The binder covers a surface of strands, loops and helix side chains on a bacterial DUF6129 domain-containing protein, where an exposed strand edge and a hydrophobic patch lie among charged residues. It is a 90-residue minibinder whose third strand pairs with that edge.

Target sequence: MITPELLATVAAAARQDPSAAALRQGFGTLHFTECSEDDISPRYRPALDIDTHLLYLISGASGHCLELTNDPAIATGILIAAKADDE

Starting binder: SEELKVDLRVRRNGDIYTLIFLVTDKKGNTSMFIFEEPIESESIEFLERLIRESLKEIIEVYRKEGRDVKLVVKVVPIKGGFNPPVKVDN

Modelled complex:
């Protein structure tokens, strides 16, 4: 479960430092992973857009298997996707 | 069994492989799975083993949903990225 309030708090931290390592330090109960927006199917919409990155919701069956989701009720983490340079 | 198309992207992030699977059915519905695995060997065989193990986990996700699937995998190159010559048997 990732509420809008929790997502906003993570987004504020990500604006200061968008690295997954830094976010894990501040939000130890959430999974964080990172990639490029080019890796993500256009079917998925970001849960939040910050200036340099897009935040997507993920759910995890294990620490190894993370699945993108649009459903905040089952979300256990956040994918931080760097925006493409070439807009 | 139901045949699903899978596009696989492989990234190397420091000492981690990131395996990104985009699974698409014939109706165009998609699921996206991400695996983060420590790099314990630089060999192609190690990476191919990680890919096979990840595919088994994806198959099990569908099986738990009552679906028997066959994954047809295509390795998609990443521009300017890590593009290992991995082989995936379907």
């Amino acid at each position: 479960m990732i509420t809008p309030e929790l997502l906003a708090t993570v987004a504020a931290a990500a604006r200061q430092d968008p690295s997954a390592a830094a976010l894990r330090q501040g939000f130890g109960t959430l999974h964080f992973t990172e990639c490029s927006e080019d890796d993500i199917s256009p079917r998925y919409r970001p849960a939040l857009d910050i200036d340099t990155h897009l935040l997507y919701l993920i759910s995890g069956a294990s620490g190894h298997c993370l699945e993108l989701t649009n459903d905040p009720a089952i979300a256990t983490g956040i994918l931080i996707a760097a925006k493409a340079d070439d807009e | 069994s139901e045949e699903l198309k899978v596009d696989l992207r492989v990234r190397r992030n420091g000492d981690i492989y990131t395996l990104i699977f985009l699974v698409t059915d014939k109706k165009g519905n998609t699921s996206m799975f991400i695996f983060e695995e420590p790099i314990e060997s630089e060999s192609i065989e190690f990476l191919e083993r990680l890919i096979r193990e990840s595919l088994k986990e994806i198959i099990e996700v569908y099986r738990k949903e009552g679906r028997d699937v066959k994954l047809v995998v295509k390795v998609v190159p990443i521009k300017g990225g890590f593009n290992p010559p991995v082989k995936v048997d379907n």

All structures and outcomes here come from a model's prediction of the interface, and none has been confirmed by experiment. Each trial makes one or more swaps in the binder and is compared with the reference, the best design up to that point.

## Trial 1: I20S

What does I20S, on the binder's second strand, do?

Result: It ranks worse. I20 rests against target D39, and with serine the model cannot place the binder confidently. The small polar side chain probably leaves that packing unfilled.

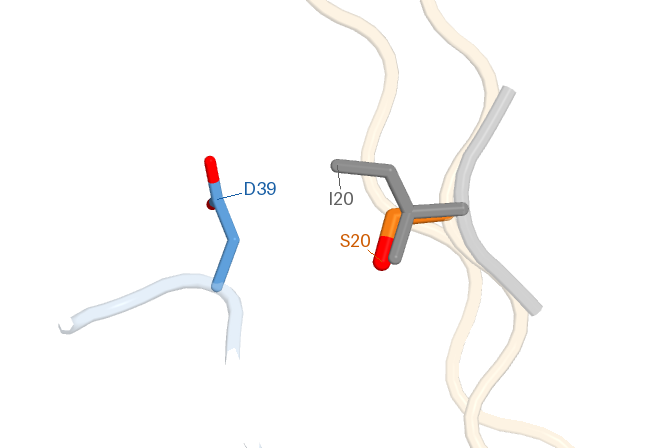
I20S beside target D39, with the old side chain gray, the new one orange and target residues blue. Each close-up shows one of several predicted models, with close polar atoms joined by dashes; the text follows the consensus of the predictions, so the two can differ.

## Trial 2: R11A

How does R11A, on the first strand, fare?

Result: It comes out behind in the prediction. R11 packs against target D39 and forms a salt bridge with it. Alanine has neither the reach nor the charge, and no reliable pose emerges.

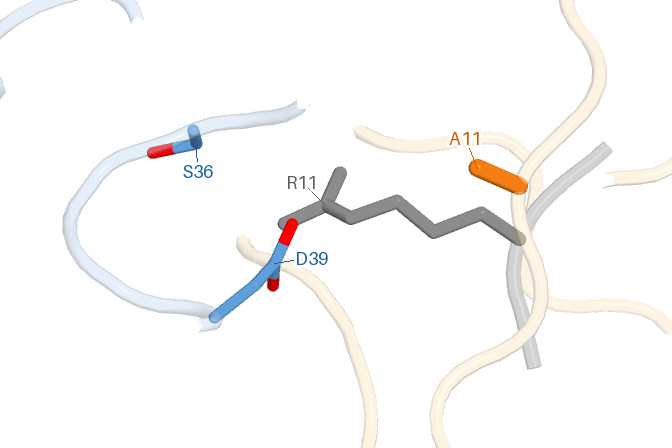
R11A with target S36 and D39.

## Trial 3: F33Y

What follows when F33Y adds a hydroxyl on the third strand?

Result: The binder is predicted to bind more tightly and becomes the reference. Phenylalanine lies against target E67, while tyrosine touches C65 as well. Broader coverage of the target strand may explain the gain.

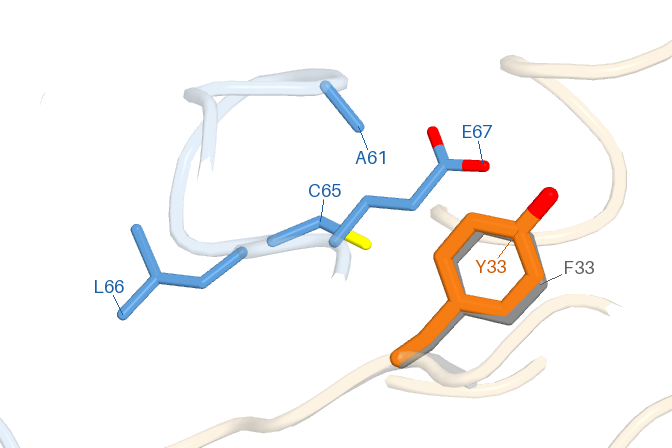
F33Y with target A61, C65, L66 and E67.

## Trial 4: I34K

How does I34K, at the next position, compare?

Result: It ranks far worse. I34 pairs its backbone with target L66 and packs against L68. The lysine variant has no dependable pose, plausibly because a charge is costly to bury against leucine.

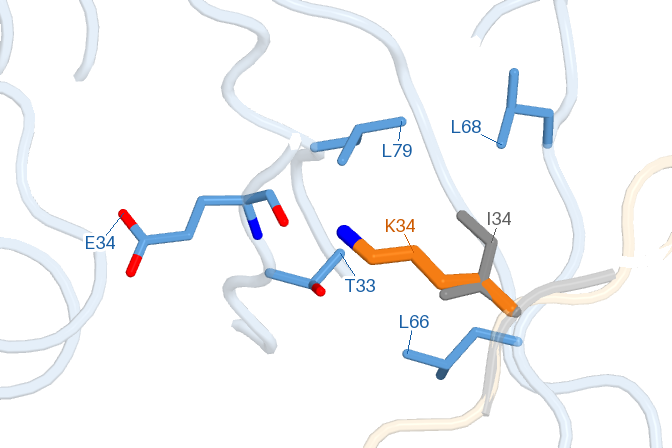
I34K overlaid on the reference pose, with target T33, L66, L68 and L79.

## Trial 5: Y33H and V61W

What do Y33H and the helix swap V61W do together?

Result: They are predicted to be very harmful. Y33 covers target C65 and E67, while V61 only grazes target A61, S62 and C65. The variant's placement is uncertain. Histidine may pack less well, or tryptophan may crowd the site, but their effects cannot be separated.

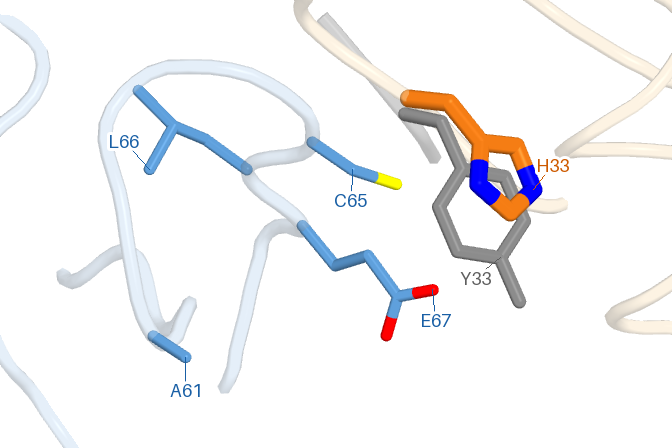
Y33H with target A61, C65, L66 and E67.

## Trial 6: M32W

What happens with M32W, on the third strand?

Result: Predicted binding is much weaker. M32 nestles among target I40, S41, Y44 and L68, with backbone hydrogen bonds to Y44 and L68. With tryptophan the model settles on no clear complex, suggesting that rigid rings cannot fit where flexible methionine does.

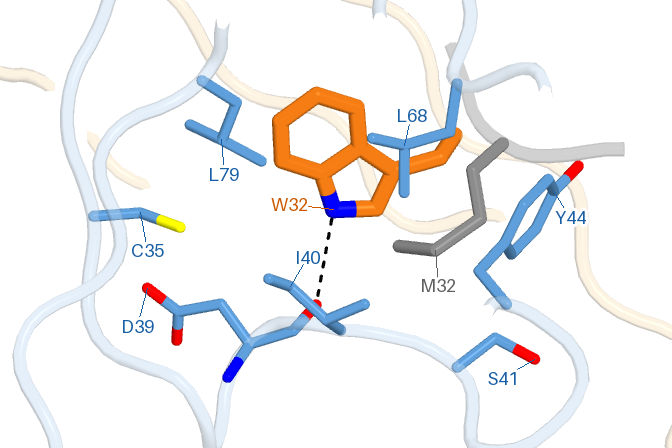
M32W with target I40, S41, Y44 and L68.

## Trial 7: T30E and M32F

How does T30E fare alongside M32F?

Result: The pair comes out far behind, with no trustworthy pose. In the reference, T30 touches target R43 and makes a backbone hydrogen bond to Y44, beside the patch that binder M32 fills. Phenylalanine may fit poorly there, though this trial isolates neither swap.

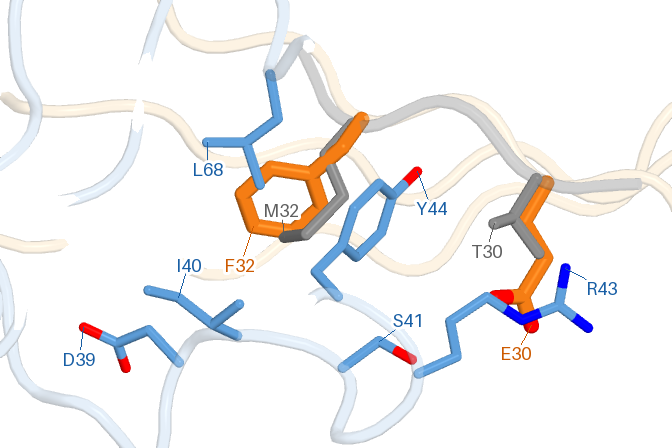
T30E and M32F with target I40, S41, R43, Y44 and L68.

## Trial 8: I34M

What comes of I34M, which trades one hydrophobic side chain for another?

Result: It ranks worse. Methionine keeps the backbone bond to target L66 and the packing against L68, and also reaches T33 and L79, so the contacts do not explain the loss. Isoleucine's branched shape may support the strand better.

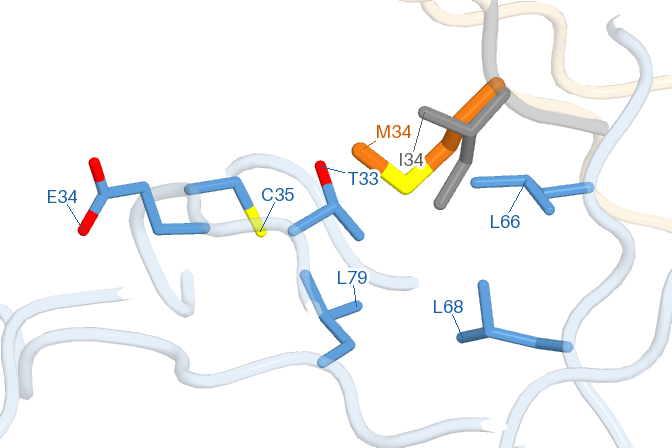
I34M with target T33, L66, L68 and L79.

## Trial 9: R11A with Y33 present

What does R11A do now that the reference carries F33Y?

Result: By the model, the variant is far less likely to bind. Alanine again removes the salt bridge and packing with target D39, and the pose is unresolved. Binder Y33 apparently cannot compensate.

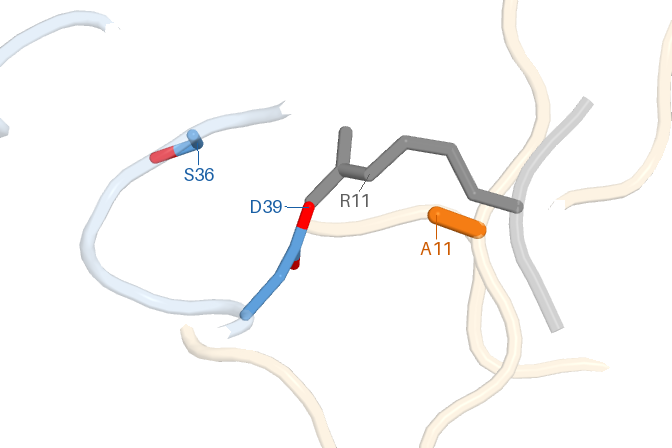
R11A near target S36 and D39.

## Trial 10: M32R and E57S

How does the binder respond to M32R with the helix swap E57S?

Result: It ranks far worse and cannot be placed with confidence. Arginine brings charge to the patch around target I40, Y44 and L68, while serine is probably too short to keep E57's hydrogen bond to the target H64 backbone. Either swap could contribute.

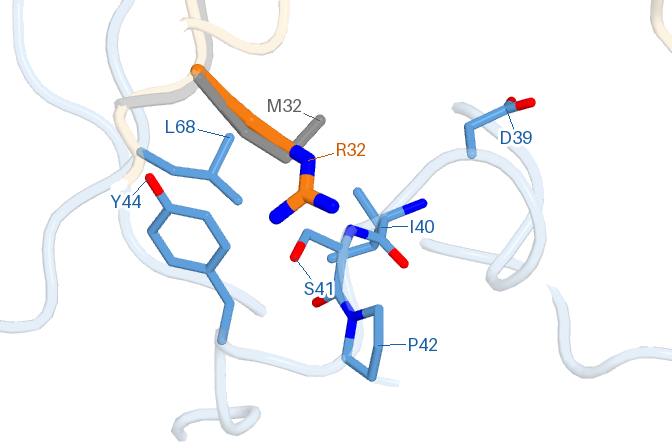
M32R overlaid on the reference pose, with target I40, S41, Y44 and L68.

## Trial 11: R9L

What is the effect of R9L, on the first strand?

Result: It is predicted to be very harmful. R9 lies against target D39, and leucine yields no convincing pose. Although R9 makes no salt bridge in this reference, its long, positive side chain likely suits the acidic surroundings.

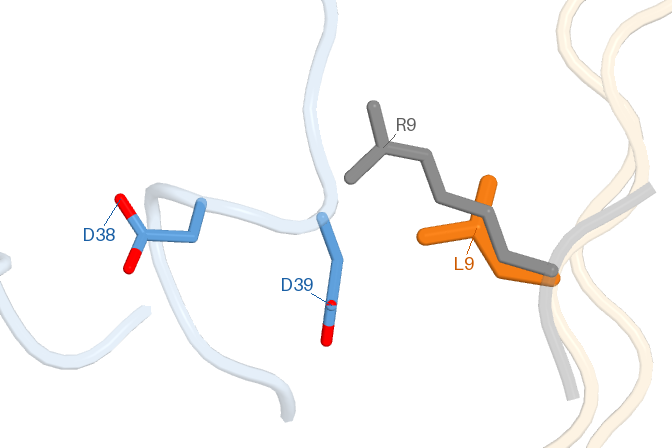
R9L with target D38 and D39.

## Trial 12: S31I

Where does S31I, on the third strand, rank?

Result: It comes out behind. Serine only brushes target Y44 and E67, whereas isoleucine packs against E67. Elsewhere, binder R9 gains a salt bridge to target D39, but binder G28 loses its backbone hydrogen bond to target R43. The added bulk may shift the strand unfavorably.

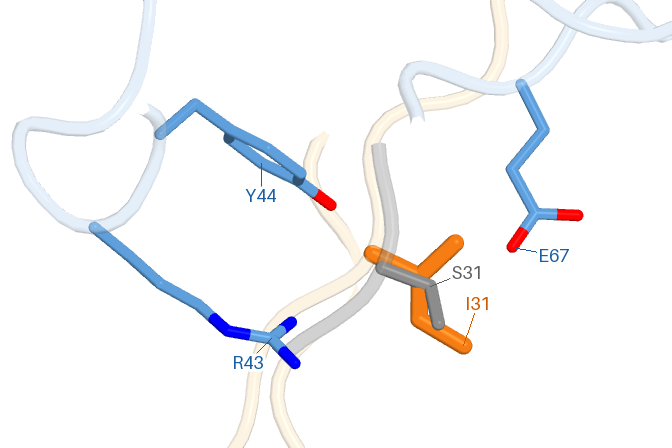
S31I with target R43, Y44 and E67.

## Trial 13: E57K

What happens when E57K reverses a charge on the helix?

Result: The variant is predicted to bind more weakly. Glutamate hydrogen-bonds to the backbone of target H64, while lysine finds no lasting contact, perhaps because its side chain cannot accept a hydrogen bond.

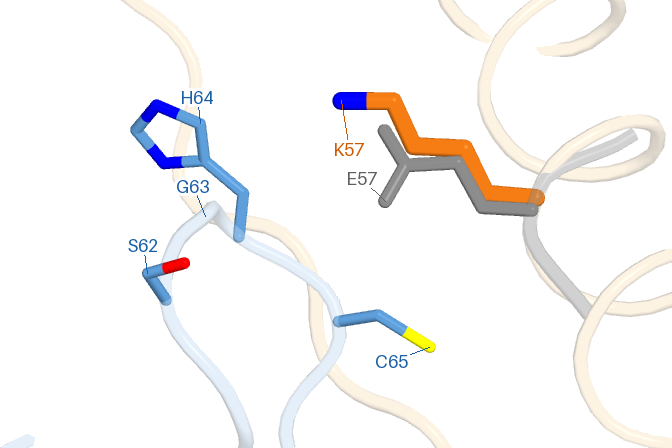
E57K with target S62, G63, H64 and C65.

## Trial 14: E57N

How does E57N, with its uncharged amide, compare?

Result: It also ranks worse. The bond to target H64 disappears, and binder Y33 loses its packing against target C65. Asparagine can accept hydrogen bonds, so glutamate's length or charge seems to matter too.

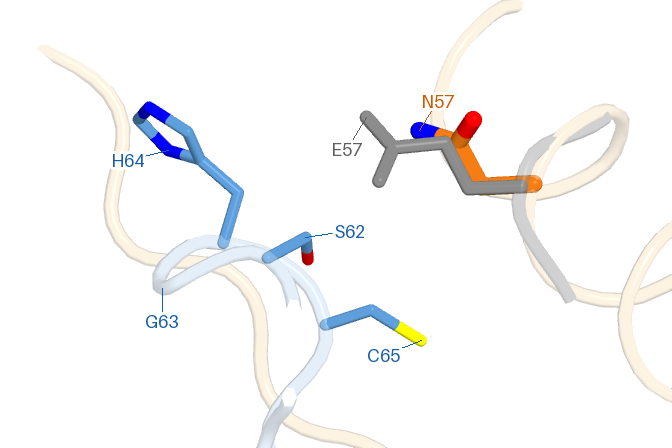
E57N with target S62, G63, H64 and C65.

## Trial 15: G28N and K64G

What do G28N on the third strand and K64G on the helix do?

Result: Together they are predicted to be harmful. N28 keeps the backbone hydrogen bond to target R43, and G64 gives up only a faint touch on target S62. These contacts explain little, though glycine may loosen the helix.

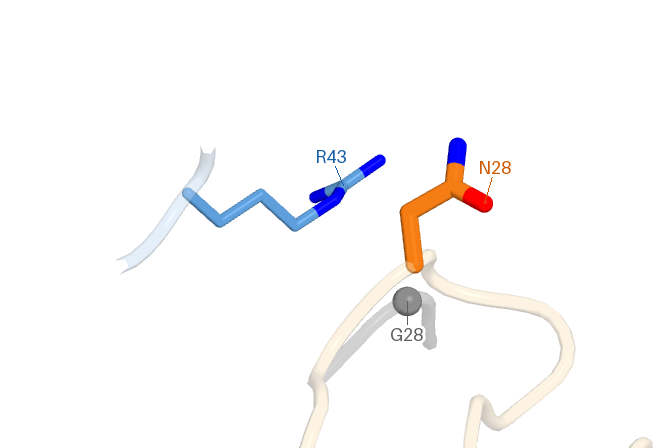
G28N with target R43.

## Trial 16: E36D

What follows when E36D shortens an acidic side chain on the third strand?

Result: The design ranks far better and becomes the reference. E36 packs against target T33 and hydrogen-bonds to it. D36 keeps the bond, gives up the packing and adds a salt bridge to target R24, probably because the shorter chain positions its charge better. Elsewhere, binder R9 gains a salt bridge to target D39 and binder I34 reaches target T33, while binder T30 loses its backbone bond to target Y44.

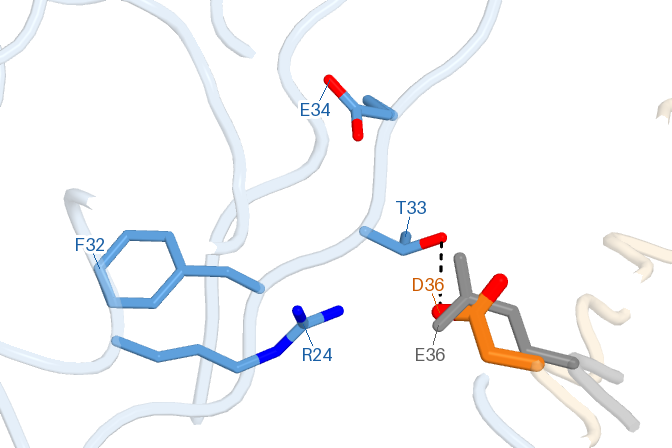
E36D with target R24, F32, T33 and E34.

## Trial 17: T18Y and T30E

How does T18Y, on the second strand, fare with T30E?

Result: The pair comes out ahead in the prediction, and both swaps join the reference. T18 scarcely reaches target T33 and E34, whereas tyrosine packs against E34 and hydrogen-bonds to it. Binder N13 gains a hydrogen bond there too. E30 keeps threonine's packing against target R43, adding a salt bridge to it and a hydrogen bond to target S41. Either swap may supply the gain. The outcome also points toward M32F as the problem in trial 7, although the reference has since changed.

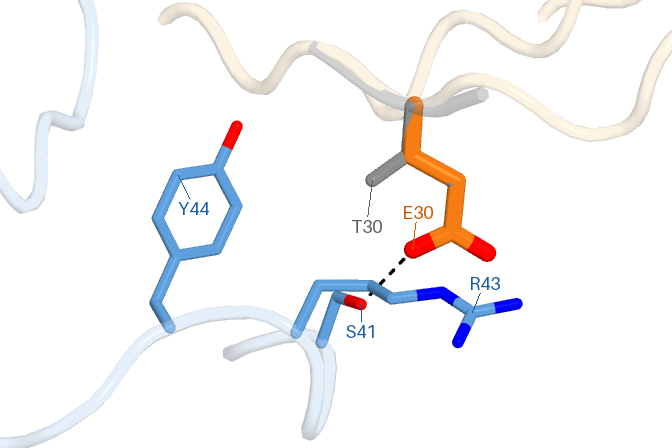
T30E with target S41, R43 and Y44.

## Trial 18: E30Y

What does E30Y do at that same third-strand position?

Result: By the model, it makes binding less likely. Tyrosine lies against target R43 and Y44 but loses the salt bridge to R43 and the hydrogen bond to S41. Those polar contacts appear to be worth more than the added packing.

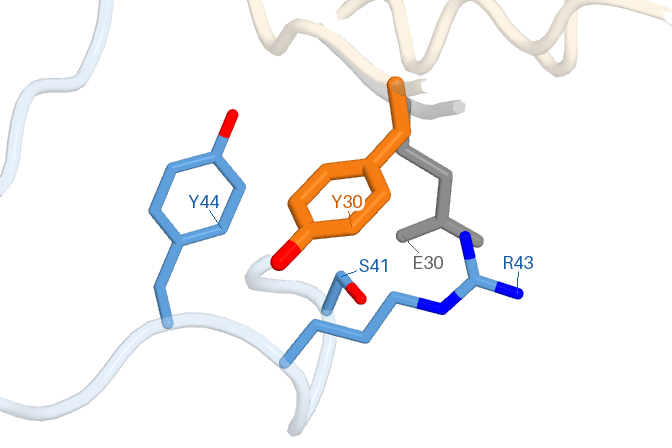
E30Y with target S41, R43 and Y44.

## What the predictions favor

The best design is that of trial 17. It carries T18Y, T30E, F33Y and E36D and ranks far better than the start, with a confidently predicted interface.

Final binder: SEELKVDLRVRRNGDIYYLIFLVTDKKGNESMYIFDEPIESESIEFLERLIRESLKEIIEVYRKEGRDVKLVVKVVPIKGGFNPPVKVDN

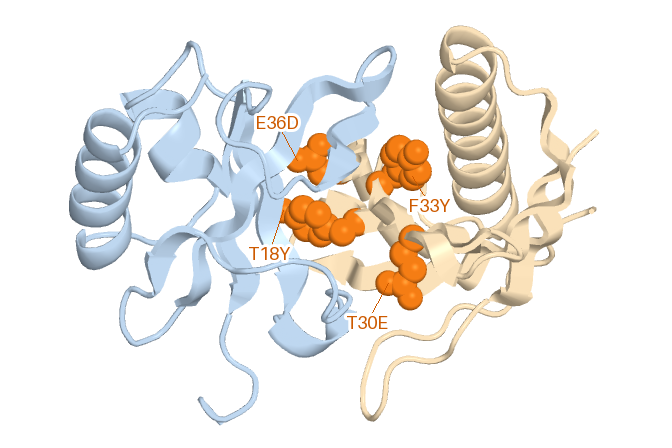
The final complex, with the target pale blue, the binder pale orange and side chains that differ from the start as orange spheres.

The predictions favor a binder whose third strand pairs with target L66 and L68. Along it, they prefer flexible methionine at 32 and branched isoleucine at 34 for the hydrophobic patch, with tyrosine at 33 over target C65 and E67. Acidic side chains flank this core: glutamate at 30 for target R43, and the shorter aspartate at 36 for target R24.

Beyond that strand, the model favors arginines at binder positions 9 and 11 and isoleucine at 20 around target D39, plus glutamate at 57 reaching target H64. Tyrosine at 18 may help against target E34, though it is never tested alone.

By these predictions, the swaps to avoid are those that strip contacts from target D39 or H64, put lysine at binder position 34 or tryptophan at 32, or add isoleucine's bulk at 31. Phenylalanine and arginine at 32 are also suspect, on the evidence of paired swaps. Extra packing alone is a poor guide, since I34M, S31I and E30Y each add some and still rank worse.